Target, bacteriohemerythrin from Alphaproteobacteria: MAELIVWQESYSVGVPELDSQHKGLIDLINRLSREPANSDLMGWIFAELEAYTKDHFATEEALLKRAGYPDLKTHRREHAAFERWLSAVRQTYAVGVASPSMLSESVNAFLRDWLVRHILGSDMAYKEILSPAPAG

Starting minibinder: SKSSRVFRELKELIRKFMKGEIDEEEFIDEVIELMRNNPDFFYYLYYVFKDLGEEDEDEEDVEEAYRAIIKAIRRAKNQ

Structure prediction before any mutation:
Amino acid sequence: MAELIVWQESYSVGVPELDSQHKGLIDLINRLSREPANSDLMGWIFAELEAYTKDHFATEEALLKRAGYPDLKTHRREHAAFERWLSAVRQTYAVGVASPSMLSESVNAFLRDWLVRHILGSDMAYKEILSPAPAG
Amino acid sequence: SKSSRVFRELKELIRKFMKGEIDEEEFIDEVIELMRNNPDFFYYLYYVFKDLGEEDEDEEDVEEAYRAIIKAIRRAKNQ
Repeated sequence: MAELIVWQESYSVGVPELDSQHKGLIDLINRLSREPANSDLMGWIFAELEAYTKDHFATEEALLKRAGYPDLKTHRREHAAFERWLSAVRQTYAVGVASPSMLSESVNAFLRDWLVRHILGSDMAYKEILSPAPAG
Repeated sequence: SKSSRVFRELKELIRKFMKGEIDEEEFIDEVIELMRNNPDFFYYLYYVFKDLGEEDEDEEDVEEAYRAIIKAIRRAKNQ
């Protein structure tokens, strides 16, 4: 259980499309956590995660741009750092580096921690501009 | 995390490379050494790139450093 992310309503950013994509990212990260470290599937799962992440970030940034989110540049930089990191990790698995279980555990723990912190911090900061409270 | 020896060493290596103070081959060798000696290398890699982006470093210089790190990863082998 501590090795998986379980969706909580406190993770909602109030935008159904983005919440759905965050759940998709959670599912992919959880799949990595359950996969044996030396599995032939690791490269494929990382490739899916990388593609899903890129599409999700593009969607999120487009919504933020249209809404005039003032911290968009900072938000994009956090996304770019994660994309670069994820690409570097995928390259490690793609070139067949013998990966001890410690490396896999370290990577999986980072992924889980990063996503939850990104949602609750950086993504939550845009909640008010993308999901204004109903009048009342 | 910014106080970590790995964070500081990796960031300094990248800064030296971007300034031309070390060439690509020396940069790659140093990154391989750092990666092999530190199981938490990938954790700090994220924060170094995030920090460089926040400092408004030349995006092309950061990209070149990133590509050299990829070369280091590809070159790294069990000893």

All structures and binding changes described here are computed predictions, not measurements.

Round 1 makes the mutation K77A, and the predicted binding is tighter than that of the starting design. The binder's Lys77, in helix 4, has no steady contact, while alanine just grazes the target's Thr92. Binder Leu45 and Phe49 settle against target Trp85 and binder Arg74 against target Gln91, though binder Tyr66 loses its hydrogen bond to target Ser87. Removing a long, charged side chain may let the helices seat better. This variant becomes the reference, the best design so far.

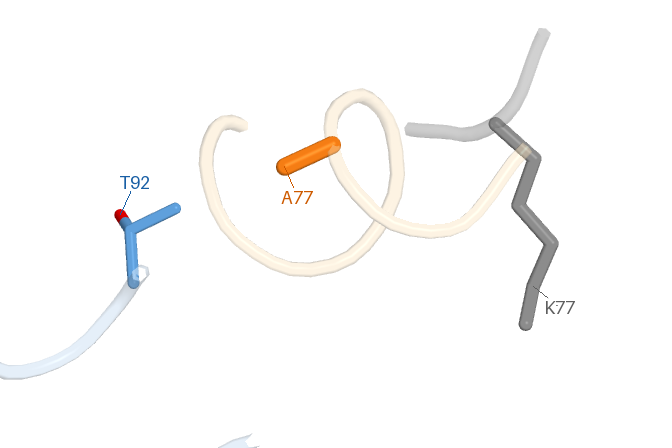
K77A beside target Thr92, with the old binder laid onto the new pose, the old side chain gray, the new one orange and the target blue. Here and below, any dashes link polar atoms that lie close in one sampled model; a bond that most other predictions lack is treated as absent in the text.

Round 2 builds K50Y from the reference, and it is predicted to be the stronger binder. Lys50, in helix 3, lies against the target's Glu78 and Ala81 and forms a salt bridge with Glu78. Tyrosine gives up the bridge but keeps both neighbors, adding packing and a backbone hydrogen bond with target Arg77. A broad ring covering this patch seems worth more than an exposed charge pair. K50Y joins the reference.

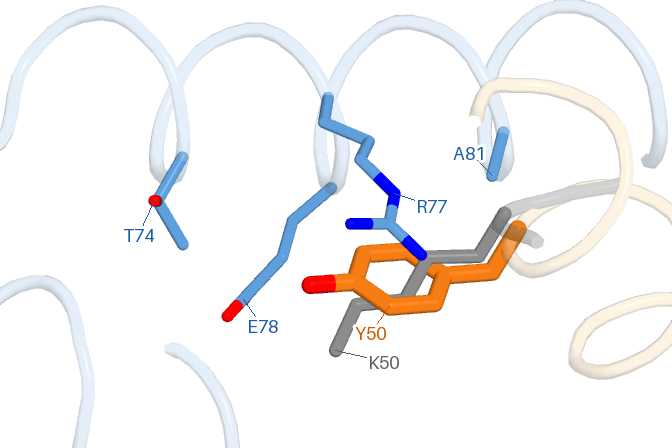
K50Y with target Thr74, Arg77, Glu78 and Ala81.

Round 3 tests G53Y, and its predicted binding is worse. Gly53, in helix 3, only brushes the target's Arg77. Tyrosine makes a backbone hydrogen bond there and covers target Arg77, Ala80 and Ala81. However, binder Tyr50 loses its hydrogen bond to Arg77, Glu54 loses its packing there, and Phe49 leaves target Trp85. Despite gains along helix 4, the added ring appears to displace useful contacts, so Gly53 stays.

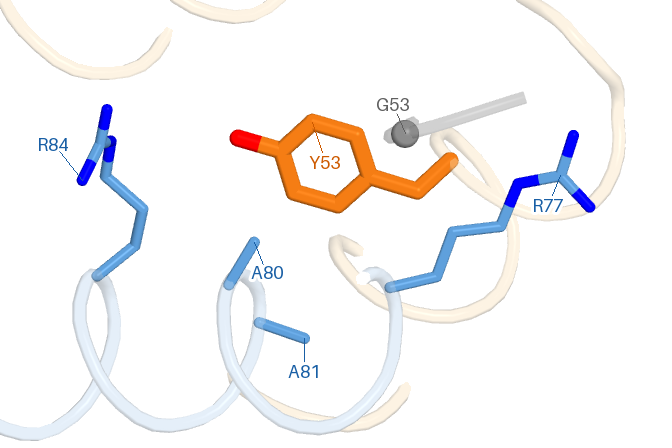
G53Y with target Arg77, Ala80, Ala81 and Arg84.

Round 4 brings Y66V, with binding expected to be on par with the reference. Both side chains rest against the target's Arg84 from helix 4, which suggests that a smaller nonpolar group is enough here. The reference keeps Tyr66.

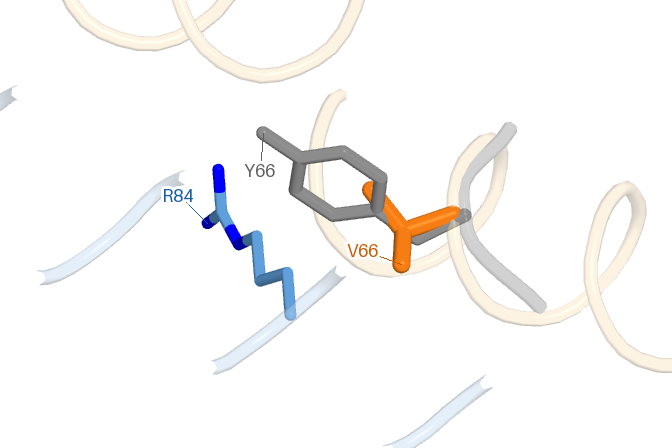
Y66V with target Arg84.

Round 5 derives I70K from the reference, and it is modelled as the stronger binder. Ile70, in helix 4, contacts only the target's Ala88. Lysine extends across target Ser87, Ala88 and Gln91 and hydrogen-bonds to Ser87. A long carbon chain with a polar tip plausibly suits this partly polar surface. Binder Phe49 also reaches Ala88, Ile73 reaches Gln91, and Pro39 gains a backbone hydrogen bond to target Ser106. I70K is carried forward.

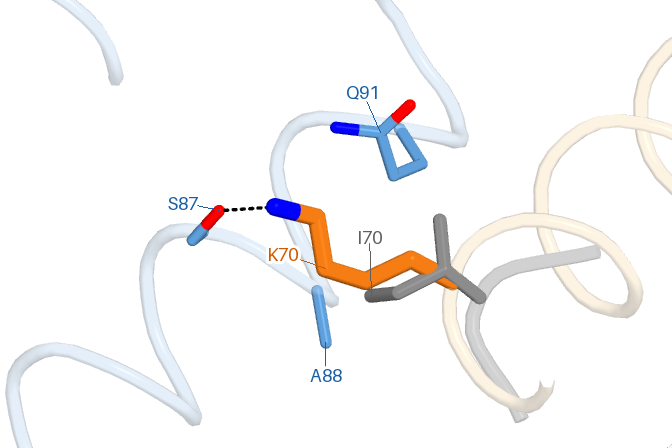
I70K with target Ser87, Ala88 and Gln91.

Round 6 compares R74S with the reference, and the prediction is poorer binding. Arg74, in helix 4, lightly touches the target's Gln91 and Val95. Serine sits against Gln91 and hydrogen-bonds to it, but binder Phe49 and Ile73 both lose target Ala88, and Ile73 also loses Gln91. The new bond apparently cannot pay for the lost packing, and Arg74 is retained.

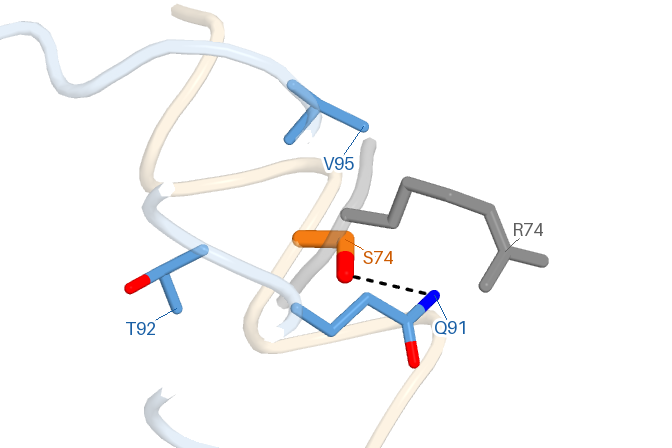
R74S with target Gln91, Thr92 and Val95.

In round 7, N78S leaves predicted binding level with the reference. Asn78, near the end of helix 4, has no steady partner, and serine merely skims the target's Val95. Binder Phe42 slips off target Thr92 at no evident cost. The mutation is not kept.

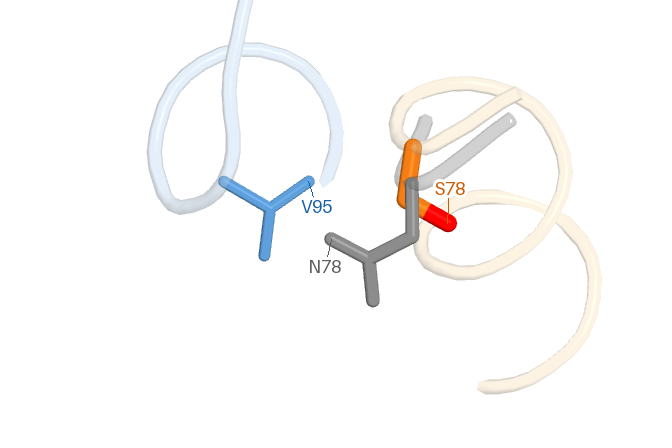
N78S with target Val95.

Round 8 introduces E63D, which is predicted to bind neither more strongly nor more weakly. Either acid, projecting from helix 4, forms a salt bridge with the target's Arg84, whose flexible side chain can probably accommodate both lengths. Binder Ile73 picks up target Thr92, but with no overall gain Glu63 remains.

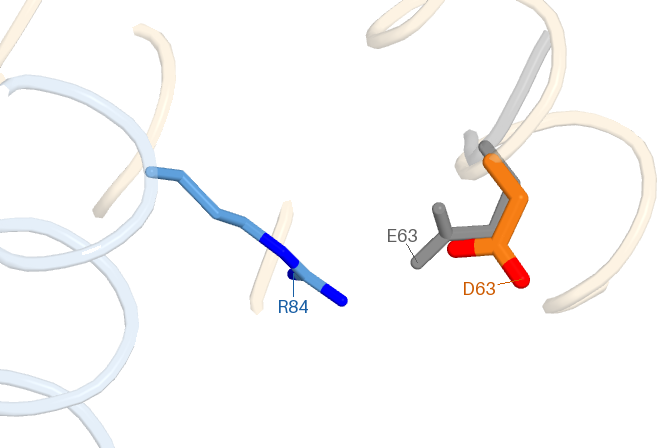
E63D with target Arg84.

Round 9 weighs E59S against the reference, and computed binding is equivalent. Neither glutamate nor serine makes a steady target contact from this part of helix 4, which fits the lack of effect. The reference is unchanged.

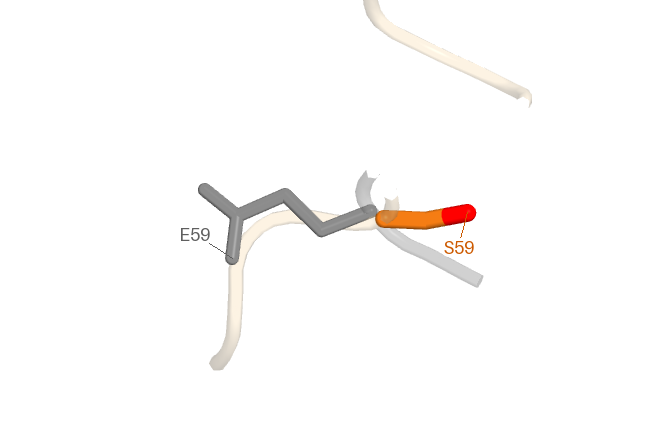
E59S, with no target residue close enough to be drawn.

Round 10 makes Y46D, and binding is predicted to be far looser. Tyr46, in helix 3, nestles among the target's Ala81, Phe82, Trp85, Phe110 and Trp114 and hydrogen-bonds to Trp114. With aspartate the complex cannot be modelled with confidence, so there are no new contacts to read. A short, charged side chain presumably leaves this aromatic pocket unfilled and is costly to bury. Tyr46 stays.

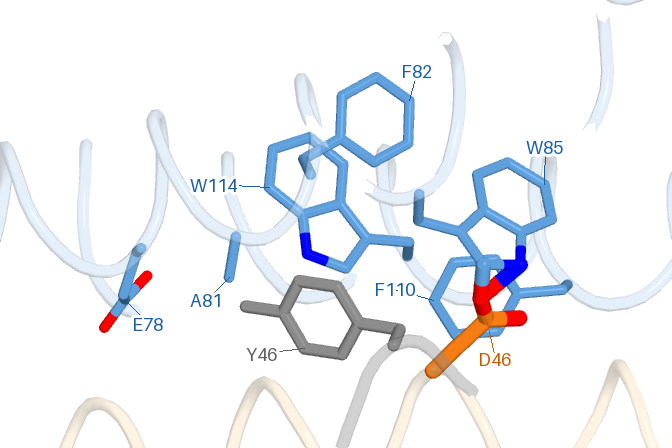
Y46D with target Glu78, Ala81, Phe82, Trp85, Phe110 and Trp114.

Round 11 builds P39V on the reference, giving a weaker predicted binder. Pro39 sits in the loop before helix 3 and makes a backbone hydrogen bond to the target's Ser106. Valine keeps it and adds contact with target Met102, while binder Ile73 and Ala77 gain target Thr92 and Val95, respectively. Yet binder Phe42 loses target Val107, and Phe49 and Lys70 lose target Ala88. Proline's rigidity may help position the helix that follows, and it is retained.

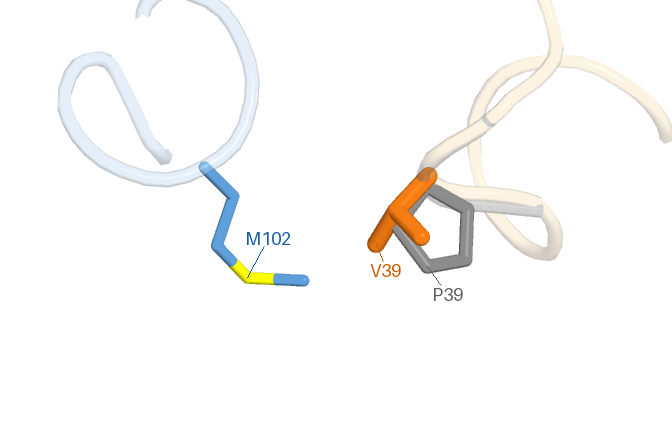
P39V with target Met102.

Round 12 tests K70R, whose computed binding is worse than that of the reference. Arginine preserves lysine's contacts with the target's Ser87, Ala88 and Gln91 and adds hydrogen bonding to Gln91. Binder Asp56 and Glu59 form salt bridges with target Lys73 and Arg84, respectively, and Tyr66 bonds to the Arg84 backbone. Meanwhile, binder Pro39, Phe42 and Leu45 lose their respective contacts with target Ser106, Val107 and Trp85. The bulkier tip may shift the binder toward polar contacts at the expense of nonpolar packing. Lys70 stays.

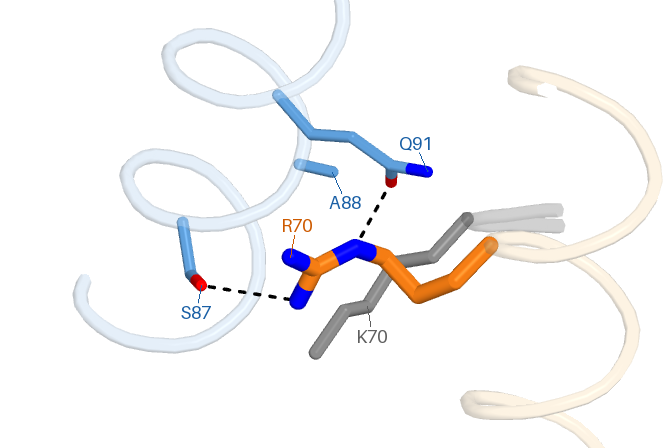
K70R with target Ser87, Ala88 and Gln91.

In round 13, Y47R is expected to bind about as tightly as the reference. Tyr47, in helix 3, is only just in touch with the target's Phe110 and Arg117, and arginine finds no steady partner. This ring seems to contribute little, but replacing it gains nothing, so it remains.

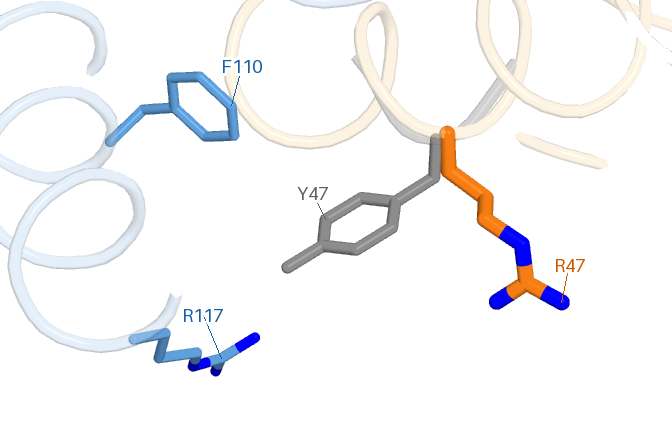
Y47R with target Phe110 and Arg117.

Round 14 derives E54D from the reference, and it is modelled as neither stronger nor weaker. Glu54, in helix 3, leans on the target's Arg77. Aspartate does the same and adds a salt bridge, which may be too exposed to water to count for much. The mutation is set aside.

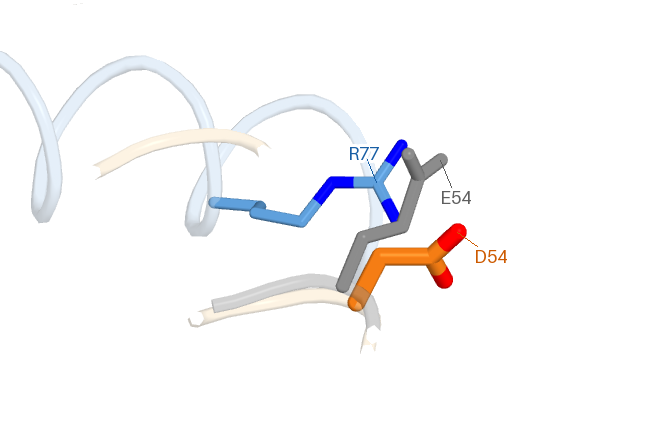
E54D with target Arg77.

Round 15 compares Y46F with the reference, and predicted binding is far worse. Phenylalanine touches the same target pocket residues as tyrosine but lacks the hydroxyl that bonds to Trp114. Binder Phe49 also comes away from target Ala81, Arg84 and Trp85, although Tyr66 gains a bond to the Trp85 backbone and Ile73 reaches target Thr92. The hydroxyl may fix the ring's position and, with it, the seating of helix 3. Tyr46 is kept.

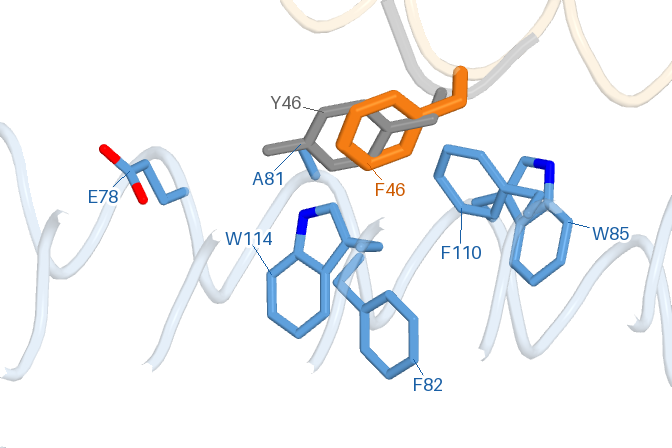
Y46F with target Glu78, Ala81, Phe82, Trp85, Phe110 and Trp114.

Round 16 makes Y46N, with binding predicted to be much looser than the reference. Asparagine reaches only the target's Trp85 and Phe110, losing Ala81, Phe82 and Trp114 along with the hydrogen bond. Taken with aspartate and phenylalanine, this suggests that the pocket needs both the ring and its hydroxyl. The reference stands.

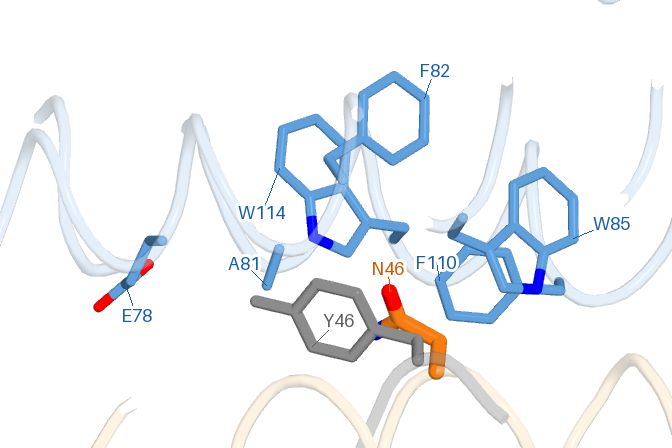
Y46N with target Glu78, Ala81, Phe82, Trp85, Phe110 and Trp114.

The best design carries K77A, K50Y and I70K. It is predicted to bind far better than the starting design, and its interface is modelled with confidence.

Final minibinder: SKSSRVFRELKELIRKFMKGEIDEEEFIDEVIELMRNNPDFFYYLYYVFYDLGEEDEDEEDVEEAYRAIKKAIRRAANQ

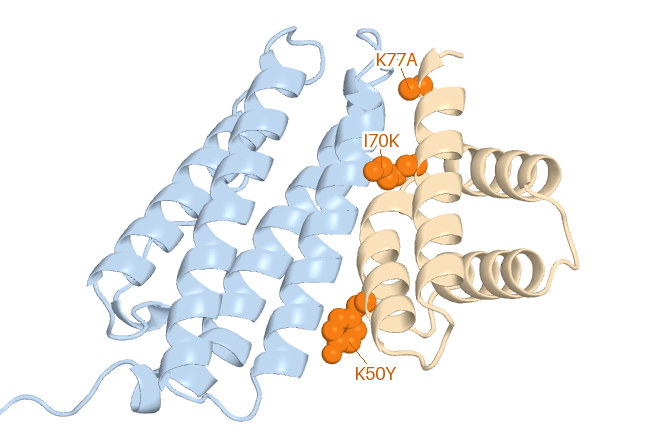
The whole final complex, with the target pale blue, the binder pale orange and the side chains that differ from the start as orange spheres.

Above all, the predictions favor tyrosine at binder position 46, filling the target's aromatic pocket and hydrogen-bonding to Trp114. Around it, binder Phe42, Leu45 and Phe49 meet target Trp85, with Phe42 extending to Val89, Leu103 and Val107, and binder Tyr43 covers target Phe110. These supporting positions are not mutated, but packing by Phe42 or Phe49 is lost in many of the variants predicted to be weaker.

Around that core, the predictions favor tyrosine at binder position 50 over the target's Arg77, Glu78 and Ala81, lysine at 70 along the target's Ser87, Ala88 and Gln91, and a small alanine at 77 beside the target's Thr92. Binder Pro39, Gly53 and Arg74 are best left in place. Either acid serves at binder positions 54 and 63, and 47, 59, 66 and 78 tolerate the substitutions tried. The changes to avoid are replacing Tyr46, adding a bulky ring at 53, swapping Lys70 for arginine, and pursuing extra hydrogen bonds or salt bridges at the cost of packing on the target's Trp85, Ala88 and Val107.